# Fitting a minibinder around a proline on a carrier domain

A proline sits in a loop of our target, a carrier domain-containing protein from Burkholderiales, offering a rigid, nonpolar ring for a binder to rest against. Nearby lie a methionine, a tyrosine and a patch of acidic side chains. The variants below ranked mutations in a 66-residue helical minibinder facing this site, each against the current lead. All structures and binding effects here were computed rather than measured, so however reasonable they look, they remain predictions.

Target sequence: MKSAILKAVEIDARSHEDILDWMTGYLAARLRTDSGSIDVNKQFIEYGLDSADAMRMVGDLEDYLGFELSPSLPYQYPTIDALAQALADLSANR

Starting binder: SLTPEEVDELFDWVFERKGPRLTPENRAIILRKKQAYEANPGLSLEEKMKRFFAFLDLTVSLLKSQ

Here is the predicted structure of the unmutated complex.
């Protein structure tokens, strides 16, 4: 019972790790740097991302995740780690 | 730490990204909501955010139902 439920959740949803990896790569490409240099606890504004950048990223996240997102999310969850966790929660609850 | 101006941008983003995916009738519905919001520029940040989430919820609901 418990094992089957956990397996079903993993099949149906993007995990925090998957989303974290995607966003780290996304930000690294945007900043023309290596993924290993990205601090997932640093705020988006500290990387120089403005509101247009943040909302572009939400659009690309919608394309990656396959469901509708609020563009307010990067303001509510202003680091990669926090946003990836929020998105993993949203993905699991679809 | 959204500003009132940033909330205006959230409305614009939703309309520009999701609006073209709506039927003309449904797009007109959300356009009226966006215009009503724009007609009240003196709303508090809290009031602007409440209207924004209602606008987003309506938009997504229309996308799913059409």
């Amino acid at each position: 019972m418990k094992s089957a439920i956990l397996k079903a959740v993993e099949i149906d949803a993007r995990s925090h790790e998957d989303i974290l990896d995607w966003m780290t790569g996304y930000l690294a490409a945007r900043l023309r740097t290596d993924s290993g240099s990205i601090d997932v606890n640093k705020q988006f504004i500290e990387y120089g991302l403005d509101s247009a950048d943040a909302m572009r990223m939400v659009g690309d996240l919608e394309d990656y995740l396959g469901f509708e997102l609020s563009p307010s999310l990067p303001y509510q969850y202003p680091t990669i780690d926090a946003l990836a966790q929020a998105l993993a929660d949203l993905s699991a609850n679809r | 730490s959204l500003t009132p101006e940033e909330v205006d941008e959230l409305f614009d983003w939703v309309f520009e990204r999701k609006g073209p995916r709506l039927t003309p009738e449904n797009r007109a519905i959300i356009l009226r909501k966006k215009q009503a919001y724009e007609a009240n520029p003196g709303l508090s940040l809290e009031e602007k955010m409440k209207r924004f989430f209602a606008f987003l919820d309506l938009t997504v609901s229309l996308l799913k139902s059409q």

In the starting model, the binder's Leu10, Trp13 and Val14 in helix 1 and Phe52 in helix 3 gathered around that proline, target Pro71. Farther along helix 1, the binder's Arg17, Lys18 and Arg21 faced the target's Glu62, Asp63 and Glu68.

## 1. W13L and L56I

Together, W13L and L56I were predicted to diminish binding sharply. Binder Trp13 had lain against target Met55, Val58 and Pro71 and hydrogen-bonded to the Met55 backbone, while binder Leu56 in helix 3 touched target Ser70. The variant could not be placed reliably. Leucine lacks tryptophan's broad ring and NH donor, a plausible cost, though the paired mutations shared any blame.

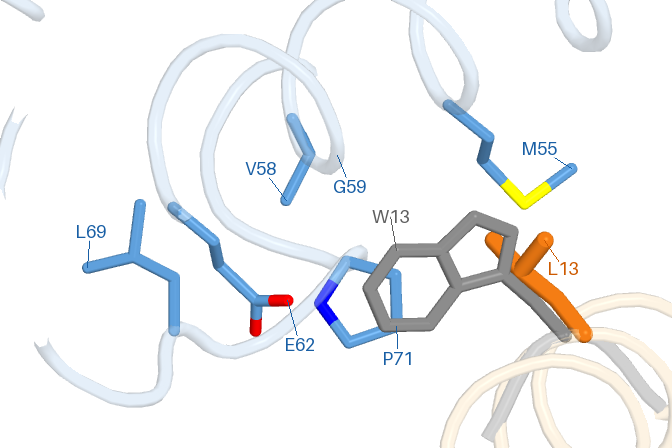
W13L laid onto the earlier pose near target Met55, Val58 and Pro71, with the old side chain gray, the new one orange and target residues blue. Throughout, dashed lines are the polar contacts of just the one model drawn; the text follows the consensus of the predictions, so the two can differ.

## 2. F52W

The F52W variant was predicted to bind far more weakly. The larger ring in helix 3 still met target Pro71, and binder Glu9 gained contact with target Met55, but binder Val60 lost touch with target Glu68. The added bulk may have shifted how the helices sat.

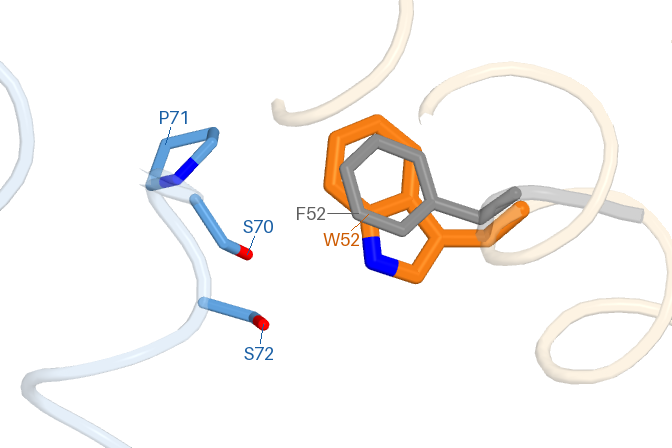
F52W beside target Ser70, Pro71 and Ser72.

## 3. R21L

With R21L, predicted binding diminished greatly. Binder Arg21 had formed a salt bridge with Glu68 in the target's loop, and no convincing complex emerged without it. Leucine, shorter and uncharged, presumably offered that carboxylate little.

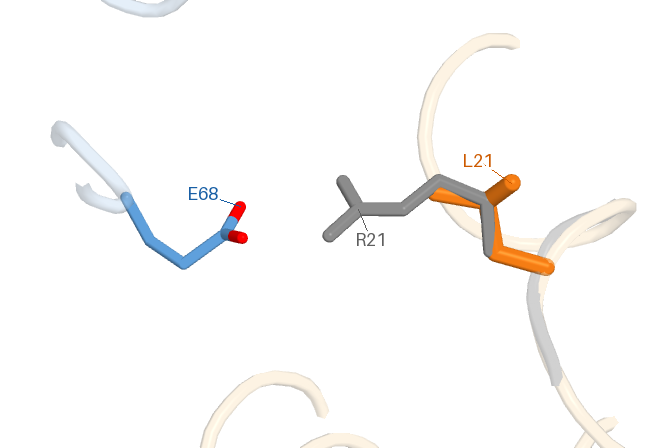
R21L overlaid on the earlier pose, with target Glu68.

## 4. L10R

L10R was predicted to make binding much weaker. Binder Leu10 had nestled against target Pro71 and Ser72, whereas the variant's placement was uncertain. A long, charged side chain was probably costly to bury beside the proline ring.

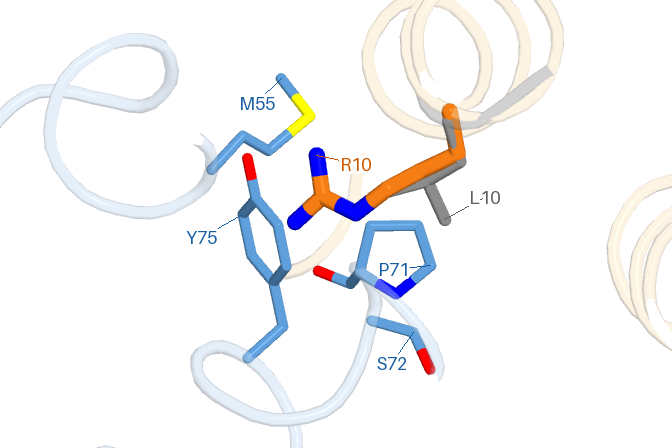
L10R superimposed on the earlier pose near target Pro71 and Ser72.

## 5. E6R

Reversing a charge with E6R was predicted to diminish binding severely. Binder Glu6, early in helix 1, had leaned on target Tyr75. Arginine may have been too long for that spot, but with no dependable model of the complex, the cause stayed unclear.

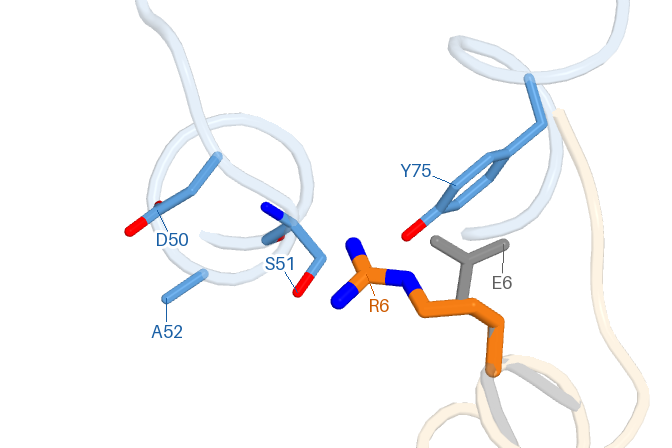
E6R placed on the earlier pose, with target Asp50, Ser51, Ala52 and Tyr75.

## 6. W13Y

The aromatic swap W13Y gave a variant predicted to bind far more weakly. Tyrosine kept contact with target Met55 and Pro71 but lost Val58, and its hydrogen bond went to the backbone of Gly59 instead of Met55. Binder Arg17 also stopped packing against target Glu62. A ring and a donor were apparently insufficient without tryptophan's shape.

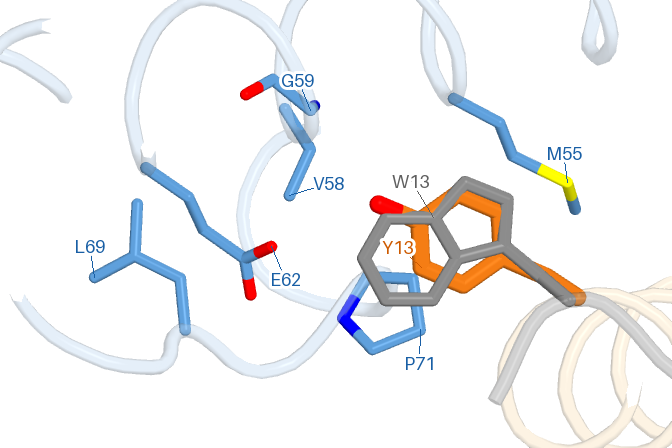
W13Y among target Met55, Val58, Gly59 and Pro71.

## 7. K33E

K33E was predicted to boost binding, and this variant became the current lead. Neither lysine nor glutamate at this helix 2 position made lasting contact with the target, so the contacts did not explain the gain. An effect on the binder's own fold was one possibility.

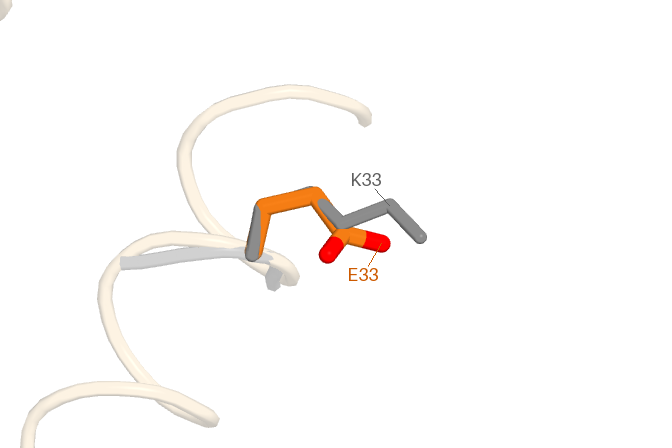
K33E, with no target residue near enough to be drawn.

## 8. F52V

Added to the new lead, F52V was predicted to weaken binding greatly. Binder Phe52 had covered part of target Pro71, and the variant found no well-defined position. Valine probably fell short of the proline. Since tryptophan also fared badly, the position seemed sensitive to size in both directions.

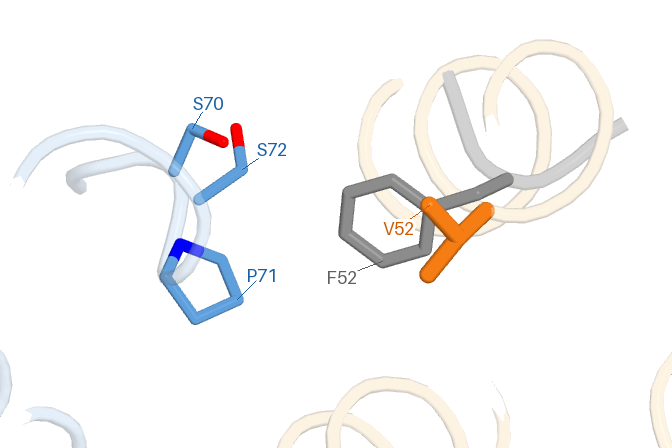
F52V next to target Ser70, Pro71 and Ser72.

## 9. W13F

The W13F variant was predicted to bind much more weakly than the current lead. Its arrangement on the target was unresolved. Phenylalanine cannot donate tryptophan's hydrogen bond to the target's Met55 backbone, and its smaller ring likely spanned Val58 and Pro71 less well.

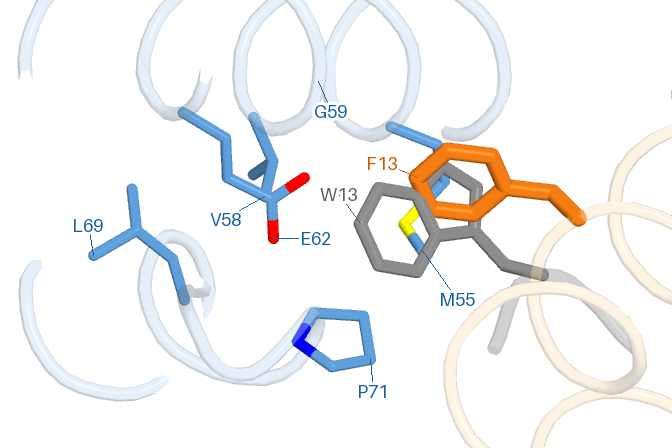
W13F with target Met55, Val58 and Pro71.

## 10. R17Q

Predicted binding diminished steeply with R17Q. Binder Arg17 had formed salt bridges with target Glu62 and Asp63, lain against Gly59 and Glu62, and hydrogen-bonded to the Gly59 backbone. No trustworthy complex was obtained for the variant. Glutamine can donate hydrogen bonds, so the missing charge and reach were the likelier problems.

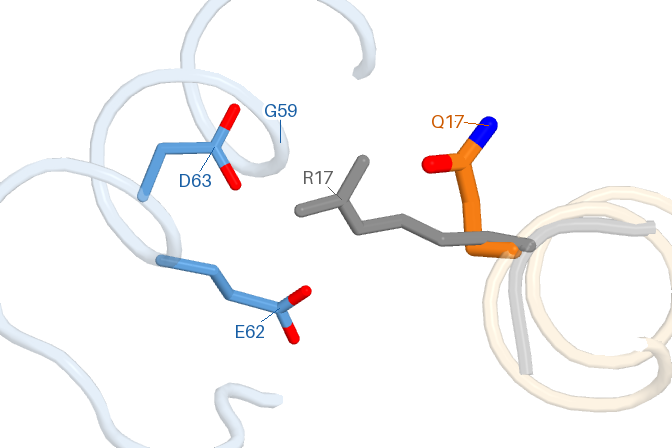
R17Q mapped onto the earlier pose beside target Gly59, Glu62 and Asp63.

## 11. E9Y

E9Y was predicted to diminish binding by a wide margin. Binder Glu9 in helix 1 had hydrogen-bonded to target Ser51, while tyrosine simply rested against Ser51 and Met55. The extra nonpolar contact seemed a poor trade for that polar link.

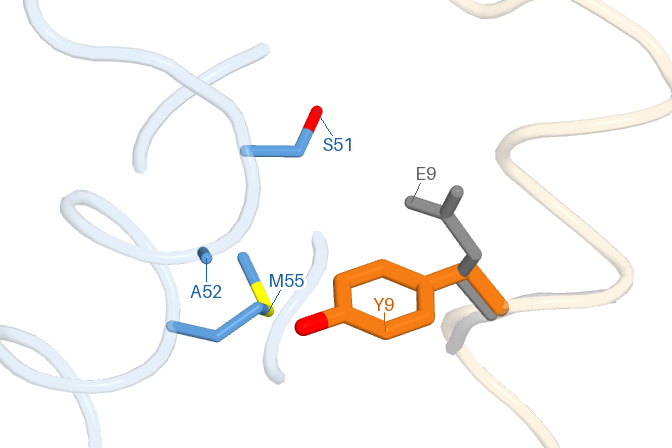
E9Y near target Ser51, Ala52 and Met55.

## 12. K18Y

Carrying K18Y, the binder was predicted to bind far more weakly. Its Lys18 had made salt bridges to target Glu62 and Glu68, and the variant had no clear binding mode. A bulky, neutral ring was probably ill suited to the space between these carboxylates.

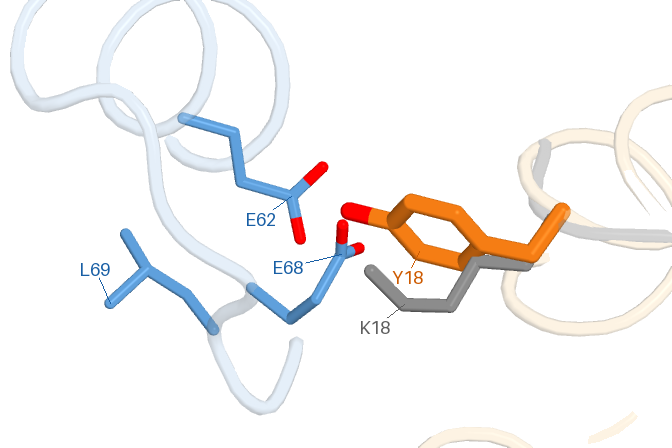
K18Y laid over the earlier pose, with target Glu62, Glu68 and Leu69.

## 13. L10Y and F52I

The combination of L10Y and F52I was predicted to weaken binding drastically. Both original binder residues had touched target Pro71, with Leu10 also reaching Ser72, and the variant could not be positioned with confidence. Enlarging one side chain and shrinking the other may have spoiled the fit around the proline, though neither mutation was tested alone.

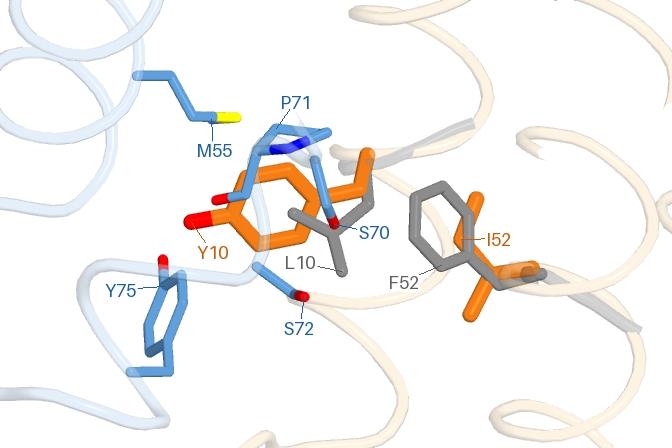
L10Y and F52I on the earlier pose around target Ser70, Pro71 and Ser72.

## 14. L56H

The L56H variant was predicted to bind more tightly and became the current lead, retaining K33E. Histidine preserved leucine's contact with target Ser70 and added a hydrogen bond to the backbone of target Leu69. Binder Lys18 also gained a hydrogen bond to that backbone, and binder Trp13 reached target Gly59, although binder Arg17 lost its packing against target Glu62. Loops often leave backbone groups free to pair, which may explain why a polar ring suited this spot.

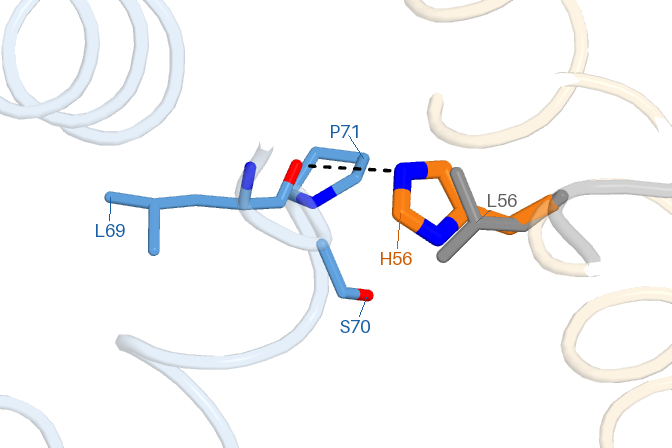
L56H alongside target Leu69, Ser70 and Pro71.

## 15. V14W

V14W was predicted to diminish binding heavily. The binder's compact Val14 had sat against target Pro71, and no reliable placement was found with tryptophan there. The large ring likely crowded the target's loop.

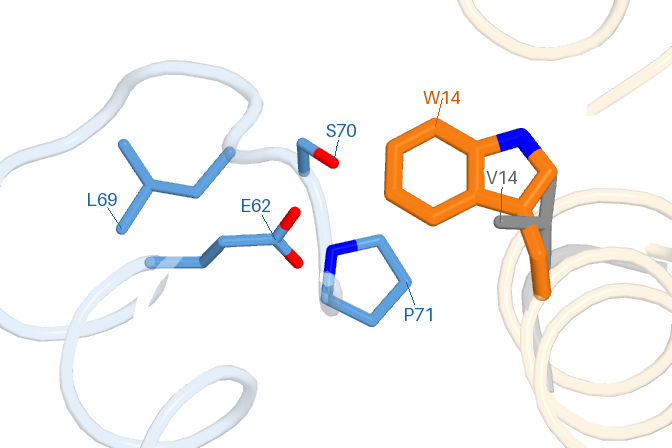
V14W overlaid on the earlier pose near target Glu62, Leu69, Ser70 and Pro71.

## 16. W13E and R17K

With W13E and R17K together, the variant was predicted to bind much more weakly. Binder Trp13 and Arg17 had jointly covered the target helix from Met55 to Asp63, each hydrogen-bonding to its backbone. The new complex was too uncertain to interpret. Glutamate would put charge on a nonpolar patch, and lysine lacks arginine's branched donor group, so either could have contributed.

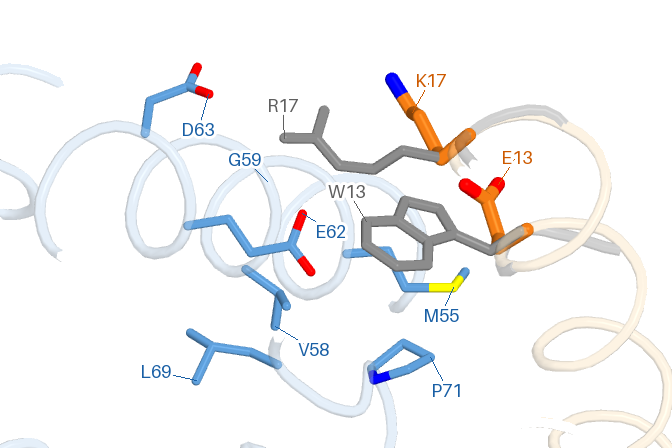
W13E and R17K set on the earlier pose, with target Met55, Gly59, Glu62, Asp63 and Pro71.

## 17. E6V and E16A

Pairing E6V with E16A was predicted to boost binding, and both joined K33E and L56H in the current lead. Binder Val6 touched target Tyr75 as glutamate had, while position 16, also in helix 1, made no persistent target contact before or after. Valine may have suited the aromatic ring better, or shedding negative charge may have helped near an acidic surface. Neither mutation could be credited separately.

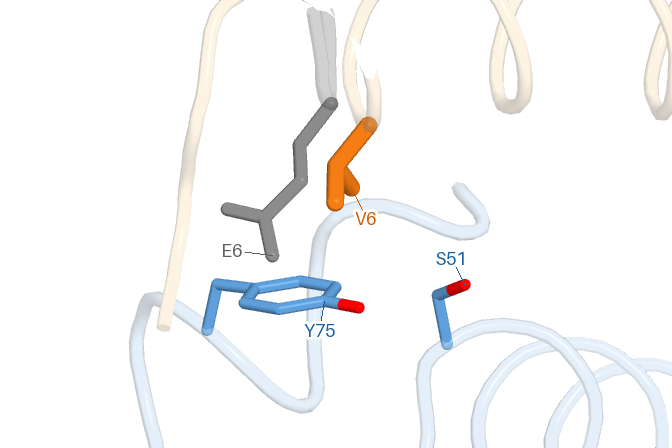
E6V beside target Ser51 and Tyr75.

## 18. E9M and V14I

The variant with E9M and V14I was predicted to bind more weakly, though the drop was milder than the earlier losses. Binder Met9 lay against target Ser51 and Met55 but lacked glutamate's hydrogen bond to Ser51, while binder Ile14 kept valine's contact with target Pro71. The missing bond echoed E9Y, but isoleucine's extra bulk could also have mattered.

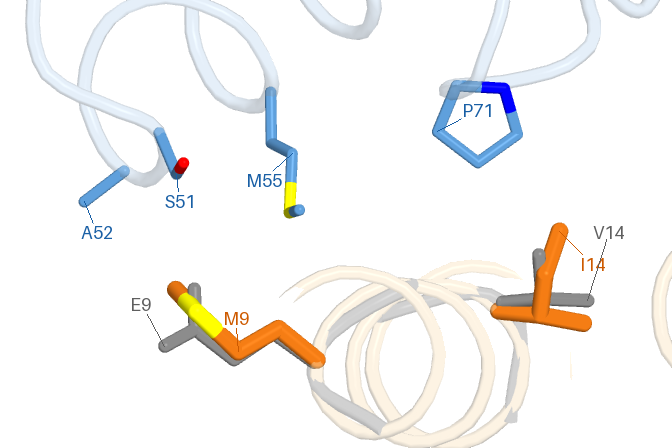
E9M and V14I with target Ser51, Ala52, Met55 and Pro71.

## What this target wants from a binder

Variant 17 was the best overall, carrying E6V, E16A, K33E and L56H. It was predicted to bind far more tightly than the start, and its interface was modelled with confidence.

Final binder: SLTPEVVDELFDWVFARKGPRLTPENRAIILREKQAYEANPGLSLEEKMKRFFAFHDLTVSLLKSQ

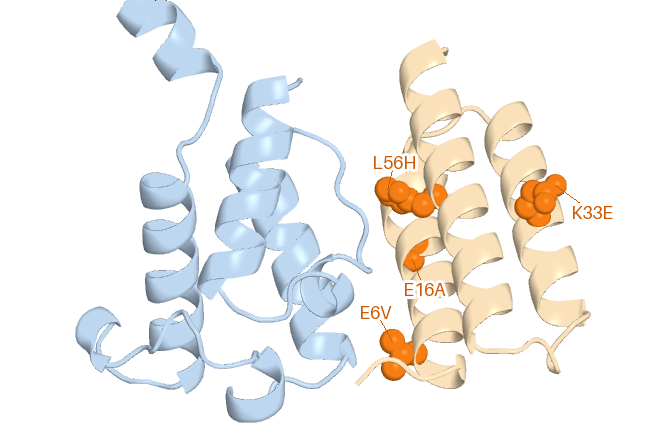
The final complex, with the target pale blue, the binder pale orange and side chains that differ from the start shown as orange spheres.

The predictions favored a closely fitted nonpolar cup around target Pro71, built from binder Leu10, Trp13, Val14 and Phe52. Tryptophan at 13 combined broad coverage with a hydrogen bond to the target's Met55 backbone, and neither tyrosine nor phenylalanine matched it. Beside the cup, the models preferred long, positive side chains, with binder Arg17, Lys18 and Arg21 meeting the target's Glu62, Asp63 and Glu68 patch.

At the edges, they favored hydrogen-bonding partners: binder Glu9 for target Ser51, and binder His56 for the target's Leu69 backbone. Valine at binder position 6 was accommodated against target Tyr75, at least alongside E16A. By these predictions, the changes to avoid were arginine at 6 or 10, a large ring at 9 or 14, a bigger or smaller residue at 52, and loss of the positive charges facing the acidic patch.